# Nanobody mutations against UPF0235 protein DEALK_10200

The target was UPF0235 protein DEALK_10200: MSQAYVNFRVQPGAKKTEAVGFYAGSIKIKVAAVPEKGAANAALIEYLSRELGLPKDAIQIIRGHFGRNKSVAFEGLTPEEVKRRLIP

The starting nanobody, numbered sequentially along its chain, was: QVQLVESGGGLVQAGGSLRLSCAASGFTRRINEMHWYRQAPGKEREWVAAIVVVDGTTHYADSVKGRFTISRDNAKNTVYLQMNSLKPEDTAVYYCNVMVRKDDDDYEEYWGQGTQVTVSA

Co-folded model of the target and the binder:
């Protein structure tokens, strides 16, 4: 019922999308280069959905839609579970 | 110069309503996102609601869904938070936060001074 909020630092221009560690209290994710803003956010959500085993509609970017620092809401996992699954 | 001025806070009994306003002035670039945050005594600041300016999409924290509504007056660069069915646990200082795109990768954010909301039992 409650949402989990996790902060991400997104780095564009990577060859593949992957979580790479913690950065200033955020999870740093390298994102494969995409030329359009909506495509980058969609690629991030697709990656998170696949890595966490959550449907895409359980994952919402709530802050930082156009910036590298993003806040994402997750349903069905705690913040600790999200962090552990992305950075084991 | 950029200013964010919150208003509409006050004392209200549980079950009551308040409408907060945040007037944004002095921005030379388009505002991308507007948010409300709150901070209760002894707690960390928590996110409450967001509106994405370009398409009007809204998001809410679970604790306020169905009770609070964020909206925006496009002509005035003013964001509102309609708070209904208020509970004592909604007592906090409410902050306006505005995000302006700096470039393709970054944004600037601005914070208001806050307005106190007190909900008595």

Nothing here was measured; all structures and binding effects are computational predictions.

## The loops around target Arg63 and His65

The E33T, D106Q form of the binder was predicted to grip the target less tightly than its parent, the starting sequence. Glu33 in CDR1 had hydrogen-bonded to the target's His65 side chain and the backbone of Gly64 and His65, whereas binder Asp106 had no steady partner. Threonine may be too short for those bonds, but the design could not be placed reliably and neither mutation was tested alone.

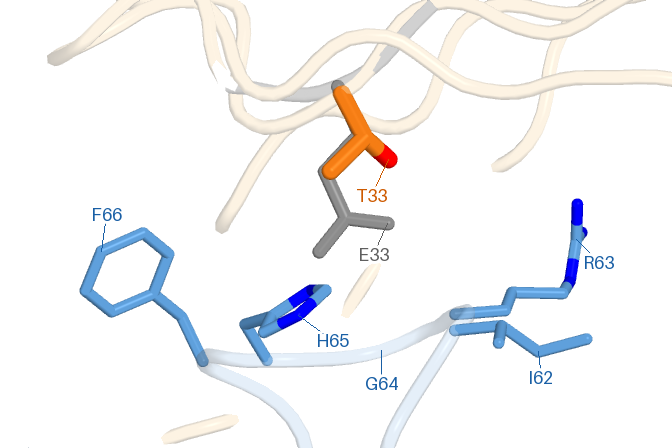
E33T overlaid on the parent's pose near target Arg63, Gly64 and His65, with the old side chain gray, the new one orange and target residues blue. In every panel, a dashed line is a polar contact in that particular model; only those that persist from model to model count as bonds in the text.

M99E came out as a likely looser binder than the parent sequence. Met99 in CDR3 had rested against target Arg63, and the mutant had no dependable pose. An acid beside an arginine sounds attractive, but binder Glu33 and Glu109 already touched that residue, and I suspect nonpolar cover was more useful than another charge.

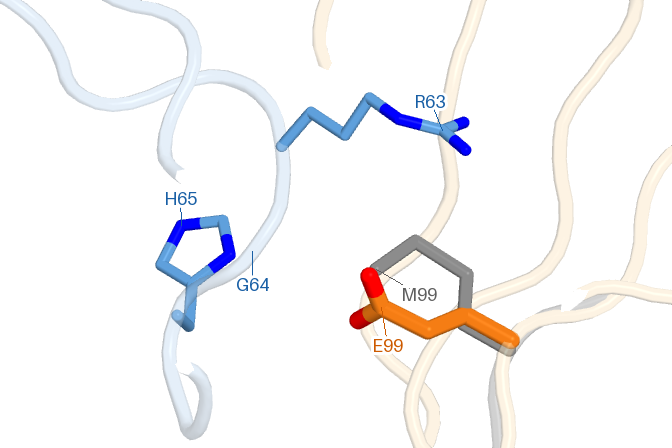
M99E overlaid on the parent's pose beside target Arg63, Gly64 and His65.

Compared with the parent sequence, the binder carrying D106N and Y107F showed a predicted loss of affinity. Its Tyr107 had lain against target Gly64. Both mutations were modest, removing a charge and a hydroxyl, and with the new pose uncertain, the contacts did not explain the loss.

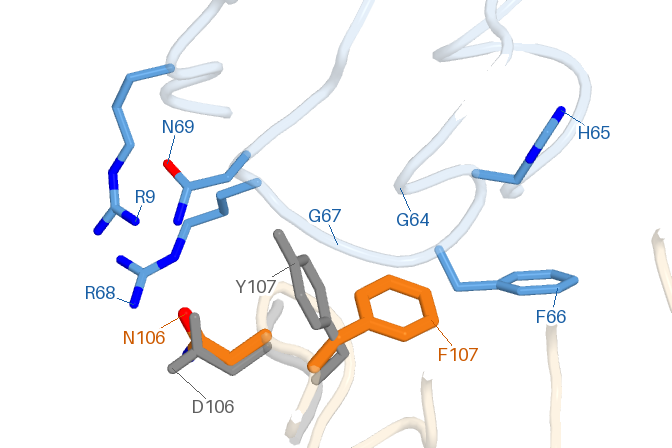
Y107F and D106N overlaid on the parent's pose near target Arg9, Gly64 and Arg68.

The E33K, H35K, D104N form was predicted to hold the target more weakly, and its position was unresolved. Binder Glu33 and His35 had both touched target Arg63, while Asp104 only grazed target Phe66. Lysines beside that arginine would plausibly repel it, besides giving up the Glu33 hydrogen bonds.

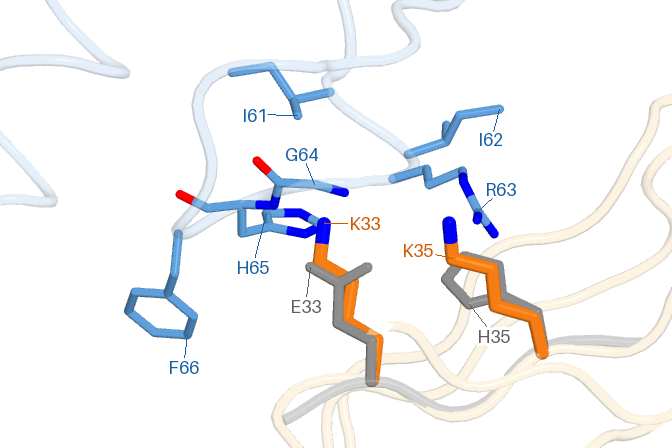
E33K and H35K overlaid on the parent's pose around target Arg63 and His65.

V52A was likely a looser binder than the parent sequence. Val52 in CDR2 had leaned on target His65. The mutant gave no trustworthy pose, but alanine probably left too little nonpolar surface to support the imidazole ring.

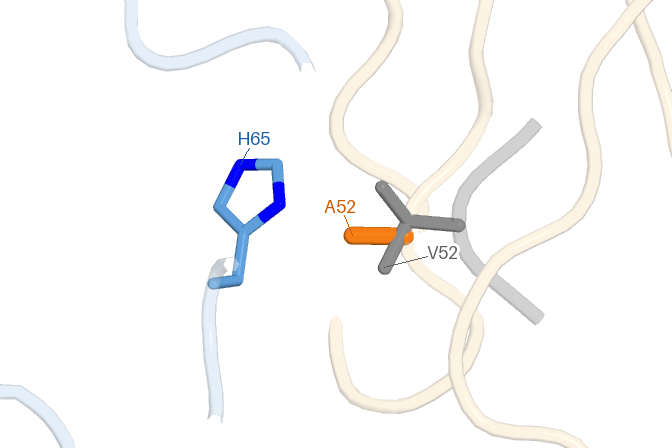
V52A beside target His65.

## CDR3 and the stretch from target Phe66 to Asn69

Relative to the parent sequence, the design with N32Y and D106Y lost predicted affinity. Binder Asn32 had only brushed target Phe66, and Asp106 had no lasting contact. The larger rings yielded no convincing arrangement, and the old contacts offered little explanation.

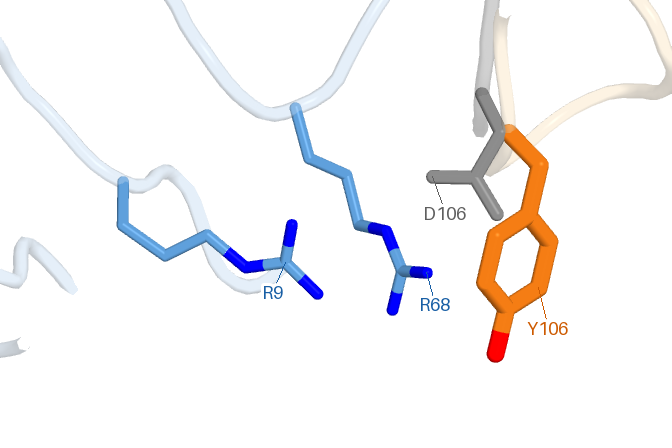
D106Y overlaid on the parent's pose near target Arg9 and Arg68.

With D104N and Y107K, the binder's modelled grip was weaker and its placement unclear. This design traded the ring lying on target Gly64 for a lysine and removed an acid. Extra positive charge may have been unwelcome on a face carrying target Lys37, Arg63 and Arg68.

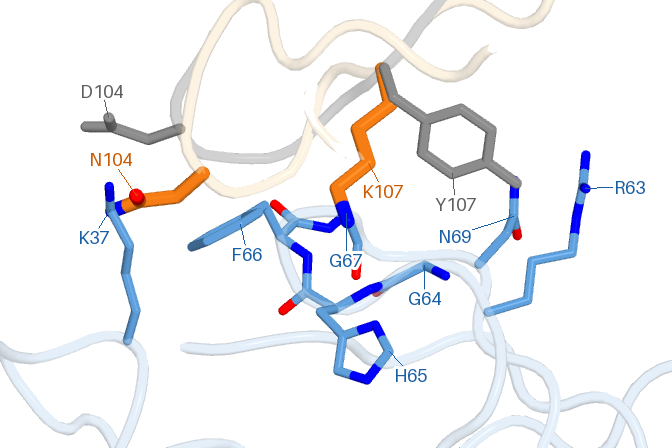
Y107K and D104N overlaid on the parent's pose near target Lys37, Gly64 and Phe66.

The N97K, D106E design was expected to bind more loosely than the parent sequence. Binder Asn97 had hydrogen-bonded to target Arg63, and lysine would put a like charge in its place. That seemed the likelier culprit, although without a reliable pose the effect of Glu106 remained hidden.

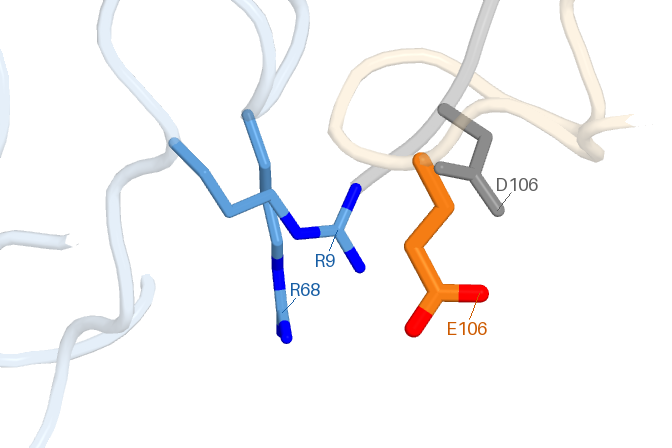
D106E near target Arg9 and Arg68.

Against the parent sequence, the binder carrying D105W showed a gain in predicted affinity. Asp105 had simply rested on target Arg68. Tryptophan kept that contact, reached target Pro12 and Pro35, and its main chain hydrogen-bonded to that of Arg68. The prolines offer nonpolar surface, which probably suited an indole better than a carboxylate. This design became the parent sequence.

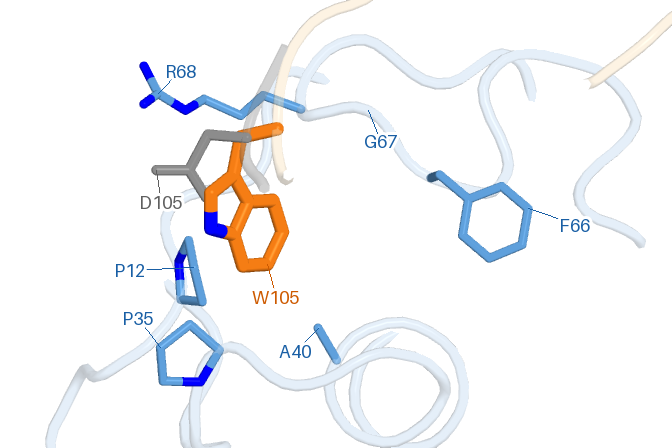
D105W among target Pro12, Pro35 and Arg68.

The H35D, Y107S form was predicted to grip far less tightly and could not be positioned with confidence. Binder His35 had touched target Arg63, and Tyr107 had covered target Gly64. Shrinking both side chains may have removed more contact than any attraction between aspartate and arginine could repay.

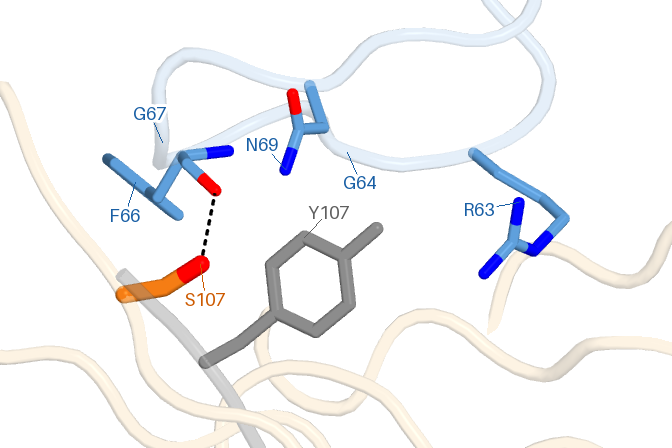
Y107S near target Arg63, Gly64 and Gly67.

M99L with D106E was likely tighter than the parent sequence, and both mutations were carried forward. Leu99 preserved the nonpolar contact with target Arg63, while Glu106 formed a salt bridge to target Arg68 that Asp106 had not made. The longer acid offered a plausible explanation, though leucine may also have contributed.

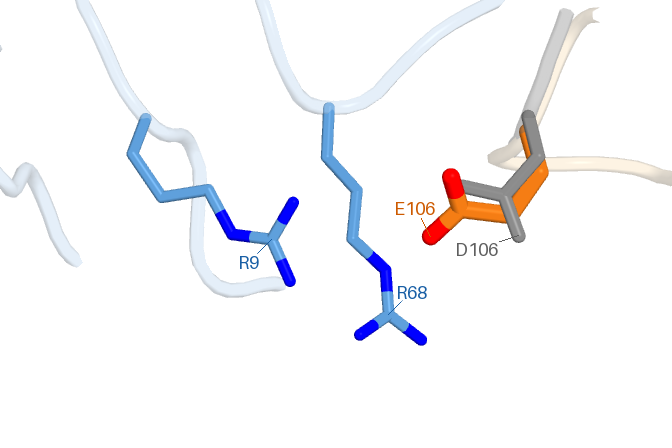
D106E with target Arg9 and Arg68.

In comparison to the parent sequence, the binder carrying N97D, D104K and Y107T showed a large predicted loss of affinity, with no credible pose. By then its Tyr107 had been lying across target Gly64 and Gly67 and hydrogen-bonding to the Asn69 backbone, a span threonine could hardly cover. Lys104 also added positive charge, and Asp97 altered a partner of target Arg63, so the blame could not be assigned.

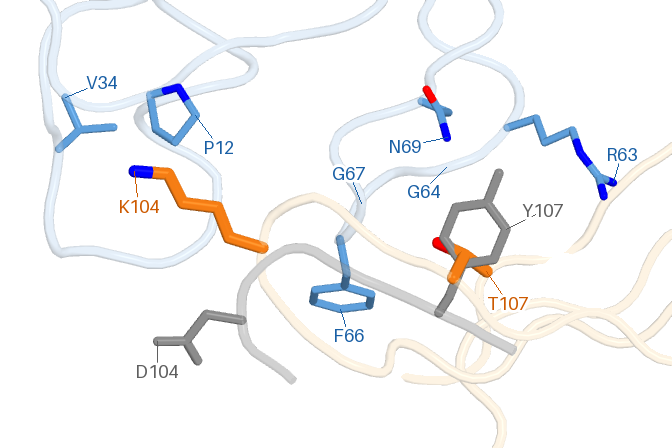
Y107T and D104K overlaid on the parent's pose near target Gly64, Phe66, Gly67 and Asn69.

The R101E, W105L form was predicted to grip more tightly and became the parent sequence. Leu105 kept the contact and main-chain bond with target Arg68 but gave up Pro12. Arg101 had skimmed target Phe66, and Glu101 found no steady partner. Elsewhere, binder Val52 met Phe66, His59 hydrogen-bonded to target His65, and Asp104 gained a backbone hydrogen bond with Arg68, although the Glu106 salt bridge disappeared. A better-seated loop or a more favorable overall charge could account for the gain.

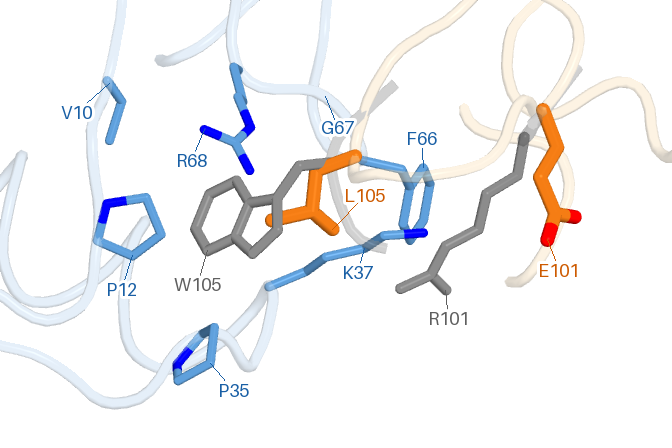
W105L and R101E near target Pro12, Lys37, Phe66 and Arg68.

## CDR2, CDR3 and their neighbors on the target

E33M with V54K was likely far looser than the parent sequence, and its pose was undetermined. Methionine could not reproduce the Glu33 hydrogen bonds to target Gly64 and His65, and lysine replaced a valine that had sat against target Phe66. Either could have been costly, but every design that replaced binder Glu33 had now fared worse.

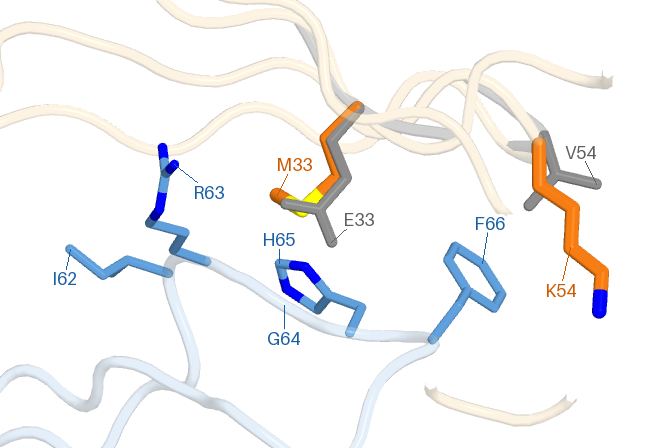
E33M and V54K overlaid on the parent's pose around target Gly64, His65 and Phe66.

Compared with the parent sequence, the design carrying R30P, H59L and Y107L gained predicted affinity, and all three mutations were kept. Position 30 made no steady contact before or after. Leu59 lay against target Gln60 and Ile62, giving up histidine's hydrogen bonds to the target's His65 and Ile61 backbone. Leu107 covered target Gly64, Phe66 and Gly67 but lost Asn69. Meanwhile binder Glu101 formed a salt bridge with target Lys37, Leu105 reached Pro35, and Glu106 regained Arg68. Nonpolar fit and these salt bridges apparently outweighed the lost hydrogen bonds, though no single mutation could be credited.

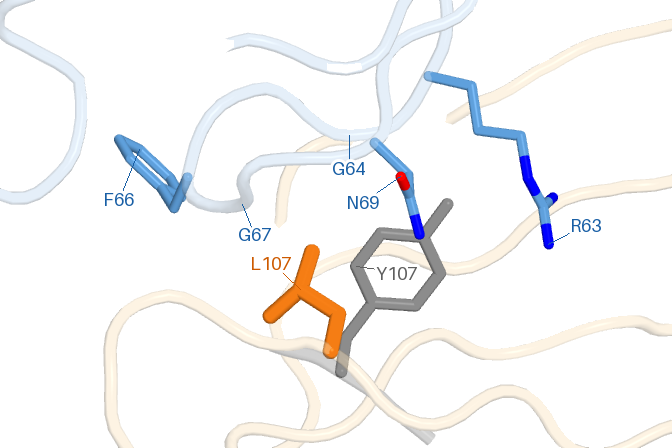
Y107L beside target Gly64, Phe66 and Gly67.

The L99Q, L105I, L107Y form had a far weaker predicted grip and no settled pose. Glutamine made the cover on target Arg63 polar, and tyrosine reversed the latest change at 107. Isoleucine put a branch close to the binder backbone where Leu105 had bonded to target Arg68 and touched Pro35, Glu36 and Lys37. The glutamine echoed M99E, but the effects were inseparable.

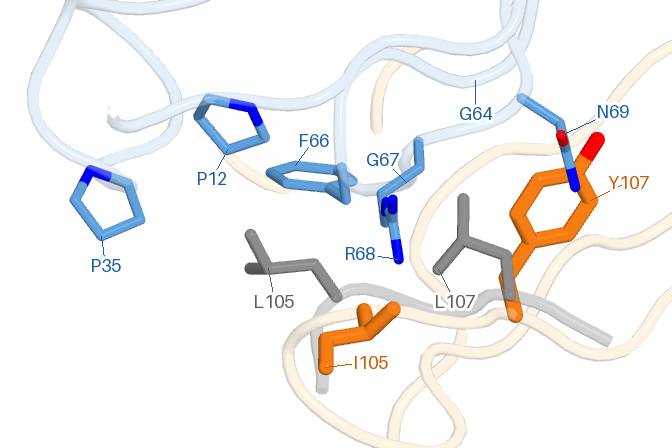
L105I and L107Y near target Pro35, Gly64, Phe66 and Arg68.

L59G with L105P was expected to be much looser than the parent sequence. Glycine removed the side chain that had met target Gln60 and Ile62. Proline lacks an amide hydrogen and restricts the backbone, so it may have disrupted the main-chain pairing with target Arg68, although no reliable pose was available to confirm this.

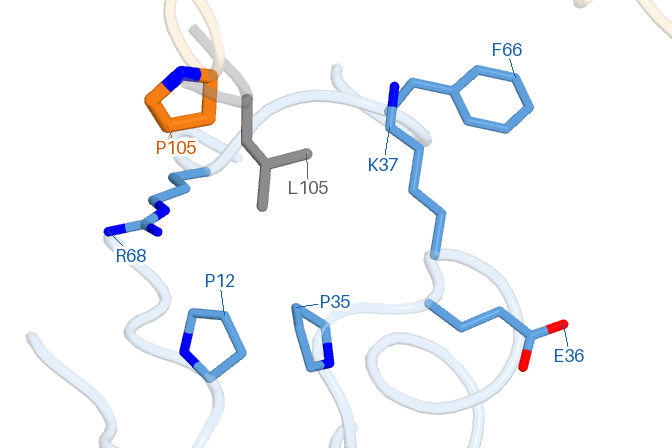
L105P near target Pro35, Lys37 and Arg68.

## The acids facing the target's arginines

Relative to the parent sequence, the binder carrying E106D showed a predicted loss of affinity. Glu106 had formed salt bridges with target Arg9 and Arg68, whereas aspartate reached only Arg68. The binder also lost the Asp104 backbone bond with Arg68 and the Leu105 contact with Pro35. With charge unchanged and no other mutation present, this pointed to side-chain length as important for seating the loop.

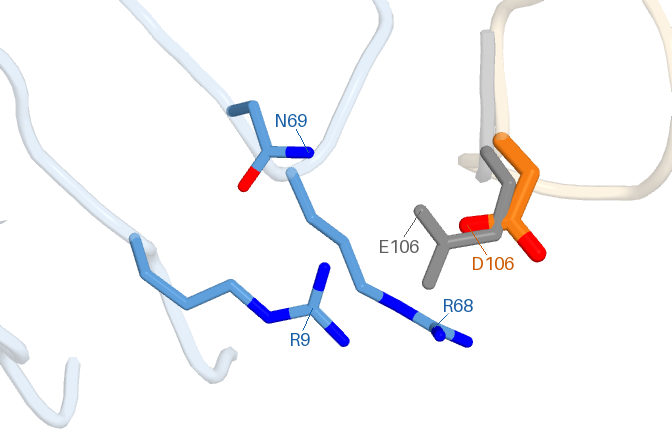
E106D beside target Arg9, Arg68 and Asn69.

The V53T, N97D form was predicted to grip about as tightly as the parent sequence and was not carried forward. Neither residue at binder position 53 touched the target steadily. Asp97 turned the hydrogen bond with target Arg63 into a salt bridge, perhaps to little effect because binder Glu109 already paired with that charge. The result also made N97D a less likely cause of the earlier loss alongside D104K and Y107T.

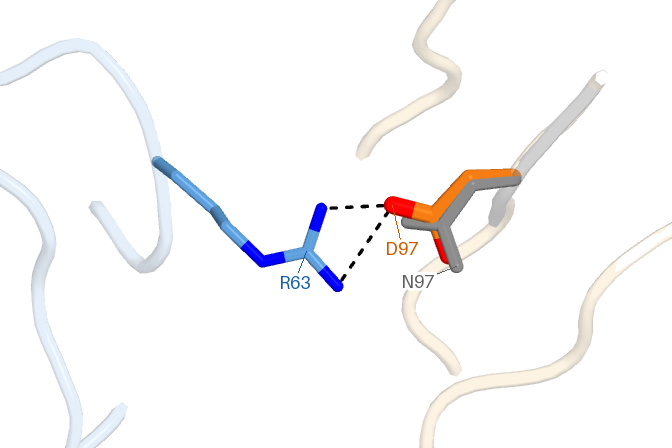
N97D beside target Arg63.

## The complex as a whole

The best design differed from the start by R30P, H59L, M99L, R101E, D105L, D106E and Y107L. It was predicted to bind far better, with moderate confidence in the modelled interface.

Its sequence was: QVQLVESGGGLVQAGGSLRLSCAASGFTRPINEMHWYRQAPGKEREWVAAIVVVDGTTLYADSVKGRFTISRDNAKNTVYLQMNSLKPEDTAVYYCNVLVEKDDLELEEYWGQGTQVTVSA

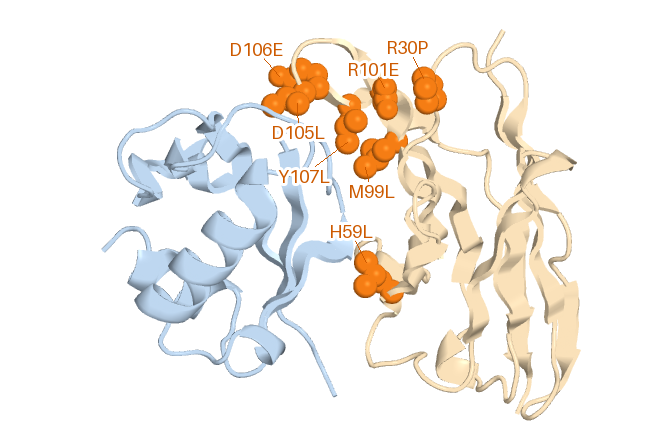
The final complex, with the target pale blue, the binder pale orange and side chains that differ from the start shown as orange spheres.

## What the target wants from a binder

The predictions favored a mixed polar and nonpolar cradle for target Arg63, built from binder His35, Tyr37, Asn97, Leu99 and Glu109. Beside it, they favored keeping Glu33 to hydrogen-bond with target Gly64 and His65, and Val52 and Val54 to support the rings of His65 and Phe66. Binder Leu59 and framework Trp47 covered target Ile62, with Trp47 also reaching Tyr5, though that tryptophan was never varied.

In CDR3, the predictions favored alternating acidic and nonpolar side chains. Binder Glu101 faced target Lys37, Asp104 paired with Arg68, and position 106 needed glutamate's reach to engage both Arg9 and Arg68. Position 105 suited leucine or tryptophan against target Pro35, with a backbone free to bond to Arg68, and 107 suited leucine over Gly64, Phe66 and Gly67.

The predictions argued against lysines facing this basic surface, polar replacements at binder position 99, small side chains at 52, 59 or 107, and proline at 105, although many of these warnings came from combined mutations. Acids were not favored everywhere: they did best facing target Arg9, Lys37 and Arg68, while adding more around Arg63 brought no predicted gain.